The target is a rhodanese domain-containing protein from Drosophilinae.

Target sequence: MLLRSCMVALRATSSKVTFHSAVNPQRLTLIPARNLQQRFYSSNSPVIGIVDYDVVKKLPSEPQKLLIDVREPDELKETGQIPSSINIPLGVVSQELATSEQAFKSKYGRDKPKPDTEIIFHCKIGRRSLKAAEAATALGYKKVSNYEGSWLDWAEREGLPK

Starting binder: NLEKLKKEIKMEEFLEEVLEFILIIILFIEILKKNGMKFSSEHRSEFYDFSDEMYYEIHDKFGDYEELMDIFSEIDSEMYKLAKNV

Modelled complex:
């Protein structure tokens, strides 16, 4: 709703203001995604794993692994969440993983992960969760994976709302 | 020939729409910052719904158009940086 309202206002503003100097598409620094992916997979950096539904389905029997849903809380209210997951929205993943062990435990009901804890991230389609996984590796976590199918895949296989 | 030209025109029209949405998103974030408004969970959710829909629409319409997917991934990265800084 707000984006569509802003869209209408921006079009009206654009017709009144010369956009060449203020909001020029060429000012967006567009870097091909291949450069980001290739640089991240250097020999000295942890590789972000890819996991699927079968791995995630087994997590209730593997309590030492941590599943983090990085969707916004409003999304979880509408669809539900994967069992045993905790919710840490993408924008605060680095901040929350940097908190004290007691603060983390108090907030999430789970022990703060250690550097070699297996952490799996997911979101709606797997895009936000990859960024969260990259943030976690930058903090020194070494066993980080992305559930690429994420909520859409889970919901389809479980017969839940997407 | 004619069918190829029609596909190229649709591609250019779609790219113009993607660019327009990016400019609108950037302006929206600037408006929030200028007015001291917080970037709420609802605003972030709408932002990511839009980003996911654009990703799917590119894949559905163009499939293996790798350059377009690269551009979208970079745009999503820039949107994340702006939202995080607000």
């Amino acid at each position: 709703m707000l984006l569509r309202s802003c869209m209408v206002a921006l079009r009206a503003t654009s017709s009144k203001v010369t956009f060449h100097s203020a909001v020029n598409p060429q000012r967006l620094t567009l870097i091909p995604a291949r450069n980001l992916q290739q640089r991240f997979y250097s020999s000295n950096s942890p590789v972000i794993g890819i996991v699927d539904y079968d791995v995630v389905k087994k997590l209730p029997s593997e309590p030492q692994k941590l599943l983090i849903d990085v969707r916004e809380p409003d999304e979880l209210k509408e669809t539900g969440q994967i069992p045993s997951s905790i919710n840490i929205p993408l924008g605060v993943v680095s901040q929350e993983l940097a908190t004290s062990e007691q603060a983390f435990k108090s907030k999430y009901g789970r022990d703060k992960p250690k550097p070699d804890t297996e952490i799996i991230f997911h979101c709606k389609i797997g895009r936000r969760s990859l960024k969260a996984a990259e943030a976690a590796t930058a903090l020194g976590y070494k066993k980080v994976s992305n559930y690429e199918g994420s909520w859409l895949d889970w919901a389809e296989r479980e017969g839940l709302p997407k | 020939n004619l069918e190829k030209l029609k596909k190229e025109i649709k591609m250019e029209e779609f790219l113009e729409e993607v660019l327009e949405f990016i400019l609108i998103i950037i302006l929206f974030i600037e408006i929030l910052k200028k007015n001291g408004m917080k970037f709420s969970s609802e605003h972030r959710s709408e932002f990511y719904d839009f980003s996911d829909e654009m990703y799917y629409e590119i894949h559905d319409k163009f499939g293996d158009y790798e350059e377009l997917m690269d551009i979208f991934s970079e745009i999503d990265s820039e949107m994340y940086k702006l939202a995080k800084n607000v």

All structures and effects described here are computed predictions of the binding interface, not measurements.

The first variant combines E46Y in the binder's helix 2 with D76H in helix 3. E46 only brushes the target's M1, L2 and L3, and D76 brushes its R127. The variant underperforms the starting design in silico and is dropped. It has no reliable pose, but both mutations remove acids near positive groups, the target's amino terminus and an arginine, which may matter.

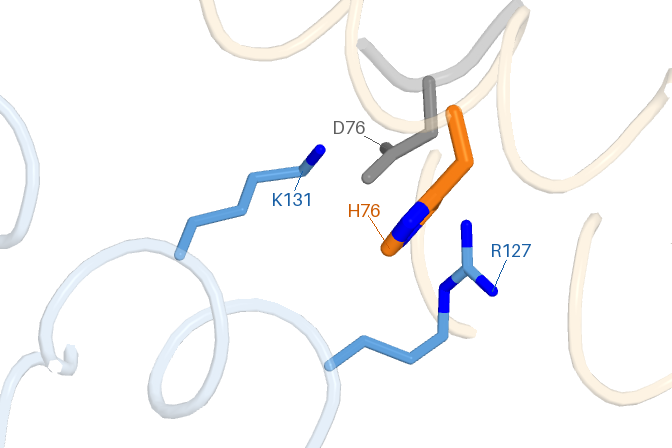
D76H overlaid on the earlier pose near target R127 and K131, with the old side chain gray, the new one orange and the target's residues blue. The close-ups each come from a single predicted structure, whose polar contacts are dashed; a bond that most other predictions lack is treated as absent in the text.

I24V and Y48I come next. I24, in helix 1, packs against the target's M7 and L10, while Y48, in helix 2, rests on its R128. Predicted affinity falls, so the starting design stays. The model cannot place this binder confidently. Both replacements are smaller and may leave gaps, and isoleucine has no aromatic face to offer an arginine.

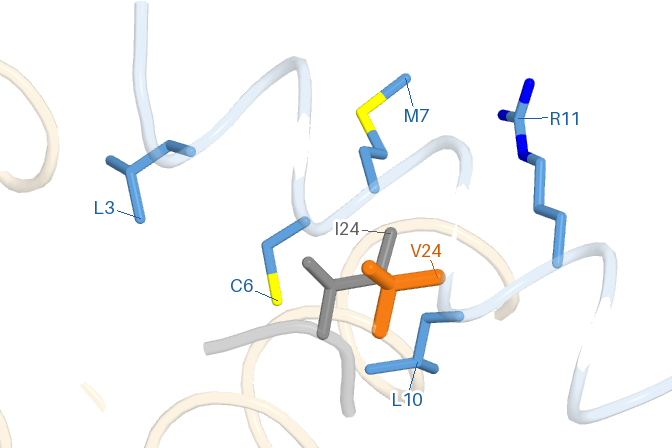
I24V overlaid on the earlier pose, among target L3, C6, M7, L10 and R11.

D49E lengthens a helix 2 acid that forms a salt bridge with the target's K124 but also lies near its like-charged E75. The modelled interaction is essentially unchanged, and the mutation is not kept. The pose is uncertain, although keeping the charge would plausibly preserve both the attraction and the repulsion.

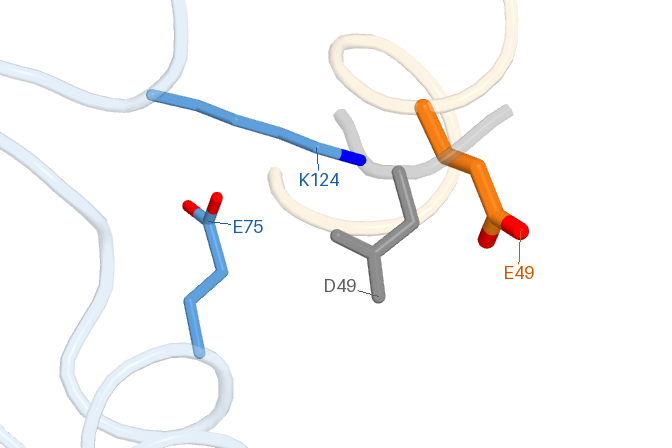
D49E beside target E75 and K124.

E17M in helix 1 is paired with S73D in helix 3, at positions with no steady target contact. This variant is predicted to bind more tightly and becomes the best design so far. D73 forms salt bridges with the target's R39 and R127, while M17 still has no steady partner. The pose shifts, bringing binder I31 and L32 onto target L2 and moving binder L27 from target L10 to C6. An acid between two arginines makes chemical sense, but the pair does not separate the two contributions.

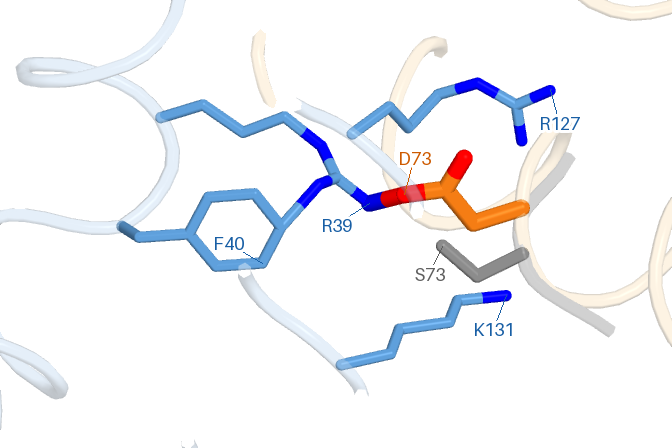
S73D with target R39, F40, R127 and K131, the old binder overlaid on the new pose.

S45L and E53D both alter helix 2. S45 grazes the target's acidic E72, D74 and E75, and E53 has no consistent contact. The modelled interaction gets much weaker, and neither is kept. No dependable pose emerges. Leucine may be too bulky for that acidic patch, though the shorter acid at 53 could also contribute.

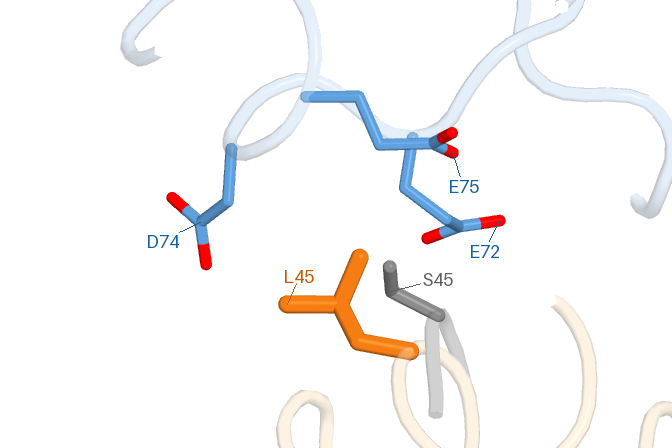
S45L facing target E72, D74 and E75.

S45A changes the same serine alone, removing its hydroxyl from beside those three acids. Predicted affinity rises, and A45 is carried forward. The alanine packs against the target's E75. Binder D49 gains a salt bridge with target R4 and is no longer close to E75, while binder E42 loses a backbone hydrogen bond to target D74. Alanine probably fits because it is small and stabilizes helices.

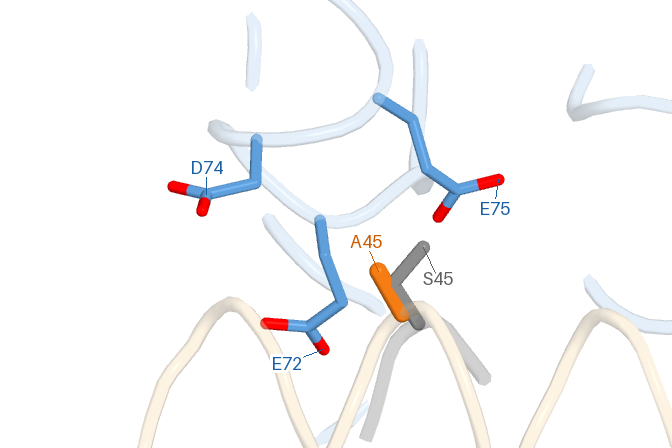
S45A next to target E72, D74 and E75.

The next variant carries A45L and D49S. A45 sits against the target's E75, and D49 bridges its R4 and K124. By the model, this binder is far less likely to bind, and it is discarded. It has no trustworthy pose. Crowding at 45 would fit both leucine variants, but serine also removes the charge behind two salt bridges.

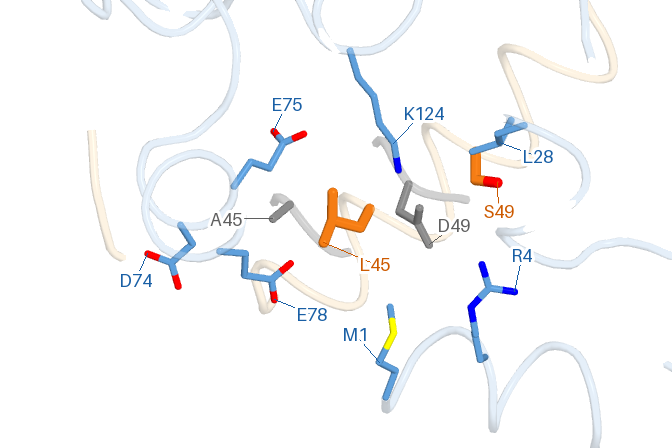
A45L and D49S overlaid on the earlier pose, near target R4, D74, E75 and K124.

D52N is tested with Y80H. D52, in helix 2, packs on the target's I125 and forms salt bridges with its R127 and R128, whereas Y80, in helix 3, just reaches target E72. Predicted affinity falls sharply, so both are left behind. The model finds no convincing placement. Neutralizing an acid between two arginines is a plausible cause, though Y80H may share the blame.

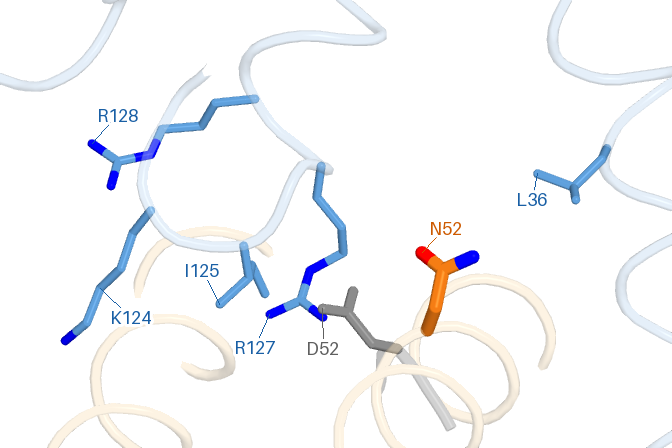
D52N near target K124, I125, R127 and R128.

E42P and R44L lie near the start of helix 2. E42 is close to the target's like-charged D74, and R44 both packs against and forms a salt bridge with its E72. The variant underperforms in silico and is set aside. P42 grazes D74, and L44 still packs on E72 but cannot pair with its charge. The pose shifts, and binder I25 leaves target L3. The lost salt bridge may outweigh any relief from repulsion.

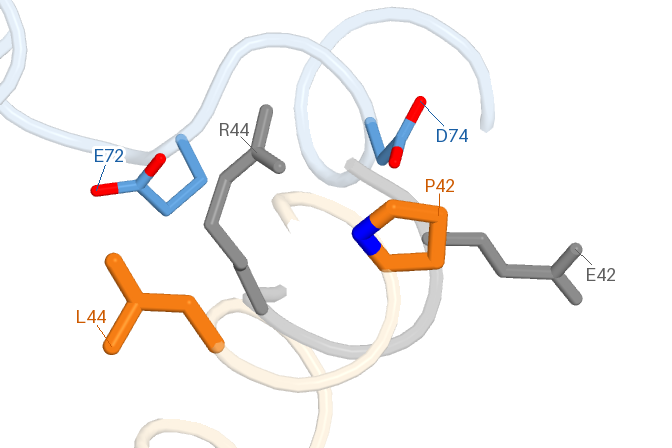
R44L and E42P opposite target E72 and D74.

M17E restores the original glutamate at a position where methionine now packs against the target's F19. The modelled interaction gets weaker, so M17 stays. E17 finds no steady partner, and in the shifted pose helix 1 loses the salt bridge from its E20 to target R11, along with some packing. This single change shows that methionine helps in the model, perhaps by holding the helix against a nonpolar surface.

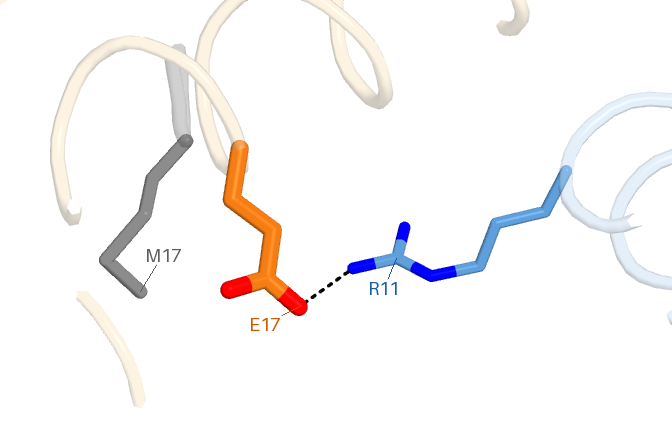
M17E near target R11, the old binder overlaid on the new pose.

E20A comes with K61E. E20, in helix 1, forms a salt bridge with the target's R11 and packs on its F19, while K61, in helix 2, has no regular contact. The pair is predicted to bind more weakly and is not adopted. Neither new residue engages the target. As the pose moves, binder I24 loses target M7 and L10, and binder L27 loses target C6, suggesting that E20 helps position helix 1.

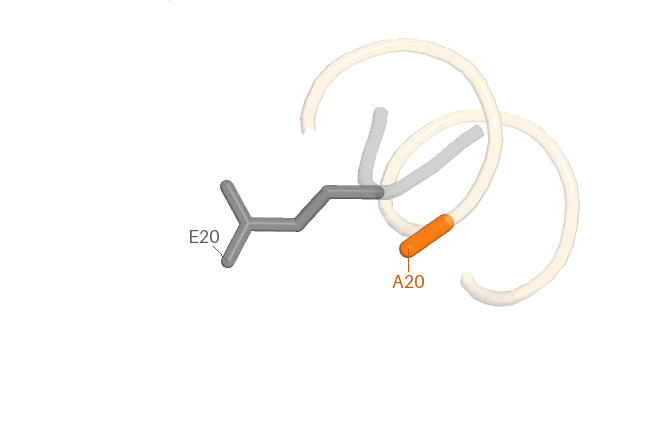
E20A with the old binder overlaid on the new pose and no target residue close enough to draw.

R44Q changes only the arginine that packs and pairs with the target's E72. The variant underperforms badly in silico, and R44 is retained. No reliable pose is found. Glutamine can donate hydrogen bonds but is shorter and neutral, so this result and the leucine variant both suggest a need for positive charge here.

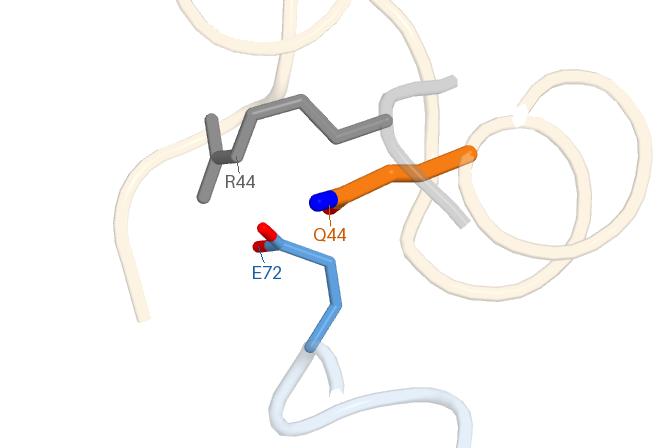
R44Q overlaid on the earlier pose beside target E72.

E53D is now tried alone. In the best design so far, E53 forms a salt bridge with the target's R4 and packs against its L28. Predicted affinity falls, and glutamate stays. D53 keeps the salt bridge but loses the packing, so the extra methylene apparently provides useful reach.

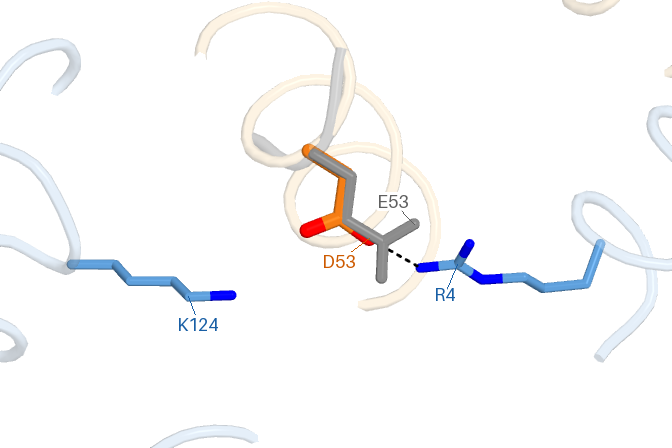
E53D near target R4 and K124, the old binder overlaid on the new pose.

D52G strips away the side chain that contacts the target's I125, R127 and R128. By the model, the variant is less likely to bind, and it is dropped. G52 only skims I125 and R127, and binder D49 and S51 lose their links to target R4 and R127, respectively. Loss of charge is a likely reason, shared with D52N, although the contacts do not explain why that double mutant fares worse.

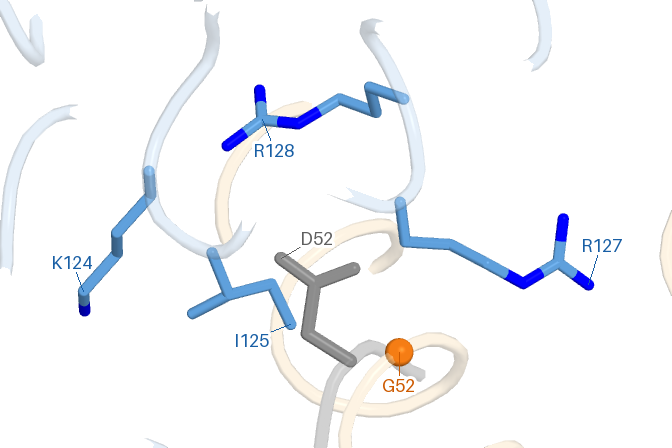
D52G beside target K124, I125, R127 and R128.

Y56L and H59D sit farther along helix 2. Y56 packs against the target's L28, I31 and I125, and H59 lightly touches its N35. The modelled interaction gets much stronger, making this the best design so far. In a shifted pose, L56 packs on target P32 and I125, while D59 makes both a salt bridge and a backbone hydrogen bond with target R34. The smaller leucine may let this loop settle where the new acid can hold it, but neither mutation is tested alone.

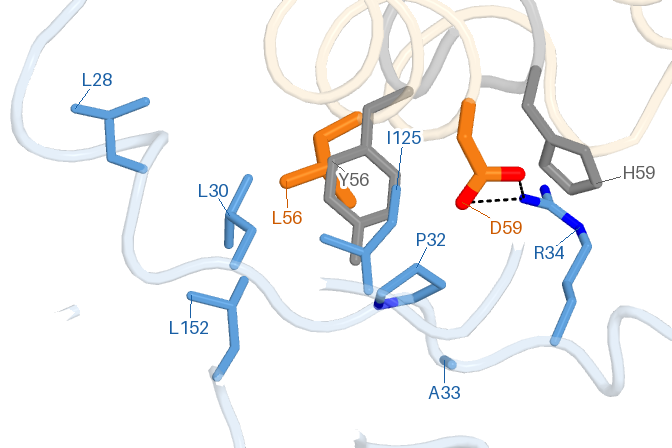
Y56L and H59D among target L28, L30, P32, R34 and I125.

E42K is combined with F50Y, also in helix 2. E42 now only brushes the target's D74, and F50 packs against its L3 and M7. This variant is predicted to bind far more weakly and is discarded. K42 gains no salt bridge, and Y50 contacts target R4 and M7 instead of L3 and M7. The pose shifts, so binder D73 and D76 reach target K131 while binder E20 loses target R11. The added hydroxyl may suit this nonpolar site poorly, though the charge reversal could also matter.

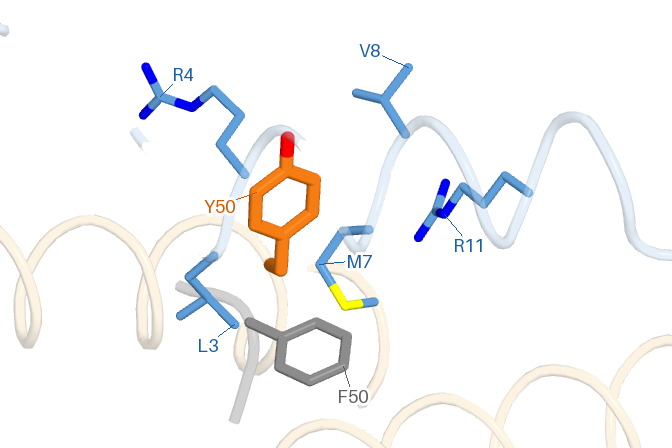
F50Y near target L3, R4, M7, V8 and R11.

R44N and D73Y replace two charged residues. R44 pairs with the target's E72, while D73 bridges its R39 and R127 and packs on its F40. Predicted affinity drops steeply, and neither is kept. The pose is unresolved, but neutral side chains cannot make those salt bridges, and losing R44 alone was already costly.

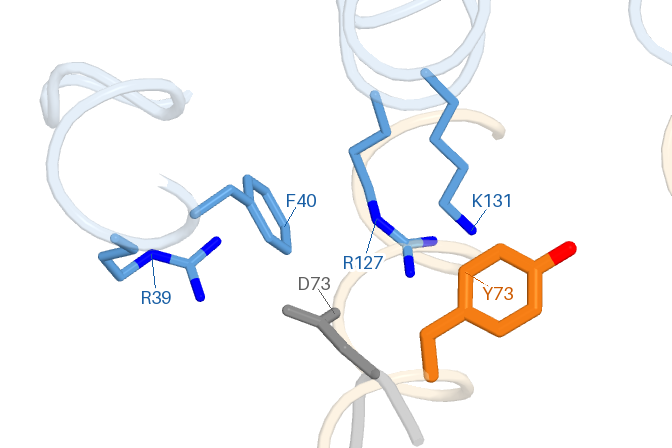
D73Y overlaid on the earlier pose near target R39, F40, R127 and K131.

I31V trims a helix 1 residue that packs against the target's L2. The variant performs about the same in silico, so I31 remains. V31 still reaches L2, suggesting that either branched side chain fits, although binder D59 loses its salt bridge with target R34.

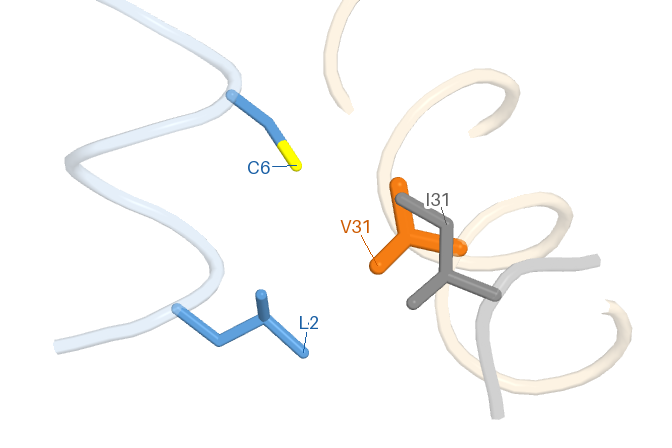
I31V next to target L2 and C6.

The best design overall carries E17M, S45A, Y56L, H59D and S73D. It has a confidently modelled interface and is predicted to bind much more tightly than the starting design.

Final sequence: NLEKLKKEIKMEEFLEMVLEFILIIILFIEILKKNGMKFSSEHRAEFYDFSDEMYLEIDDKFGDYEELMDIFDEIDSEMYKLAKNV

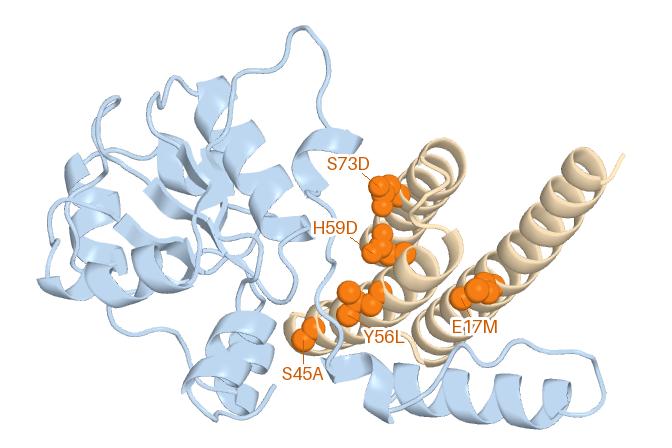
The final complex, with the target pale blue, the binder pale orange and side chains that differ from the start as orange spheres.

The predictions favor a binder that covers the target's nonpolar N-terminal helix (L2, L3, C6, M7 and L10) with hydrophobic side chains, here I24, L27, F28, I31, L32 and F50. Position 31 tolerates valine. Nearby, methionine is preferred to glutamate at binder position 17, and binder E20 pairs with target R11.

Elsewhere, the model rewards matching charges. Binder acids meet the target's basic residues: D49 with K124, D52 with R128, D59 with R34, and D73 with R39 and R127. Binder position 53 prefers glutamate to aspartate. The target's acidic patch calls for arginine at binder position 44, opposite E72, and a small alanine at 45. Binder Y48 rests on target R128, while Y55 and L56 cover target I125.

The clearest things to avoid are neutralizing binder R44 and removing the D52 side chain. Leucine at 45, tyrosine at 50 or 73, and smaller residues at 20, 24 or 48 also look unfavorable in the predictions, though each was tested only alongside another mutation.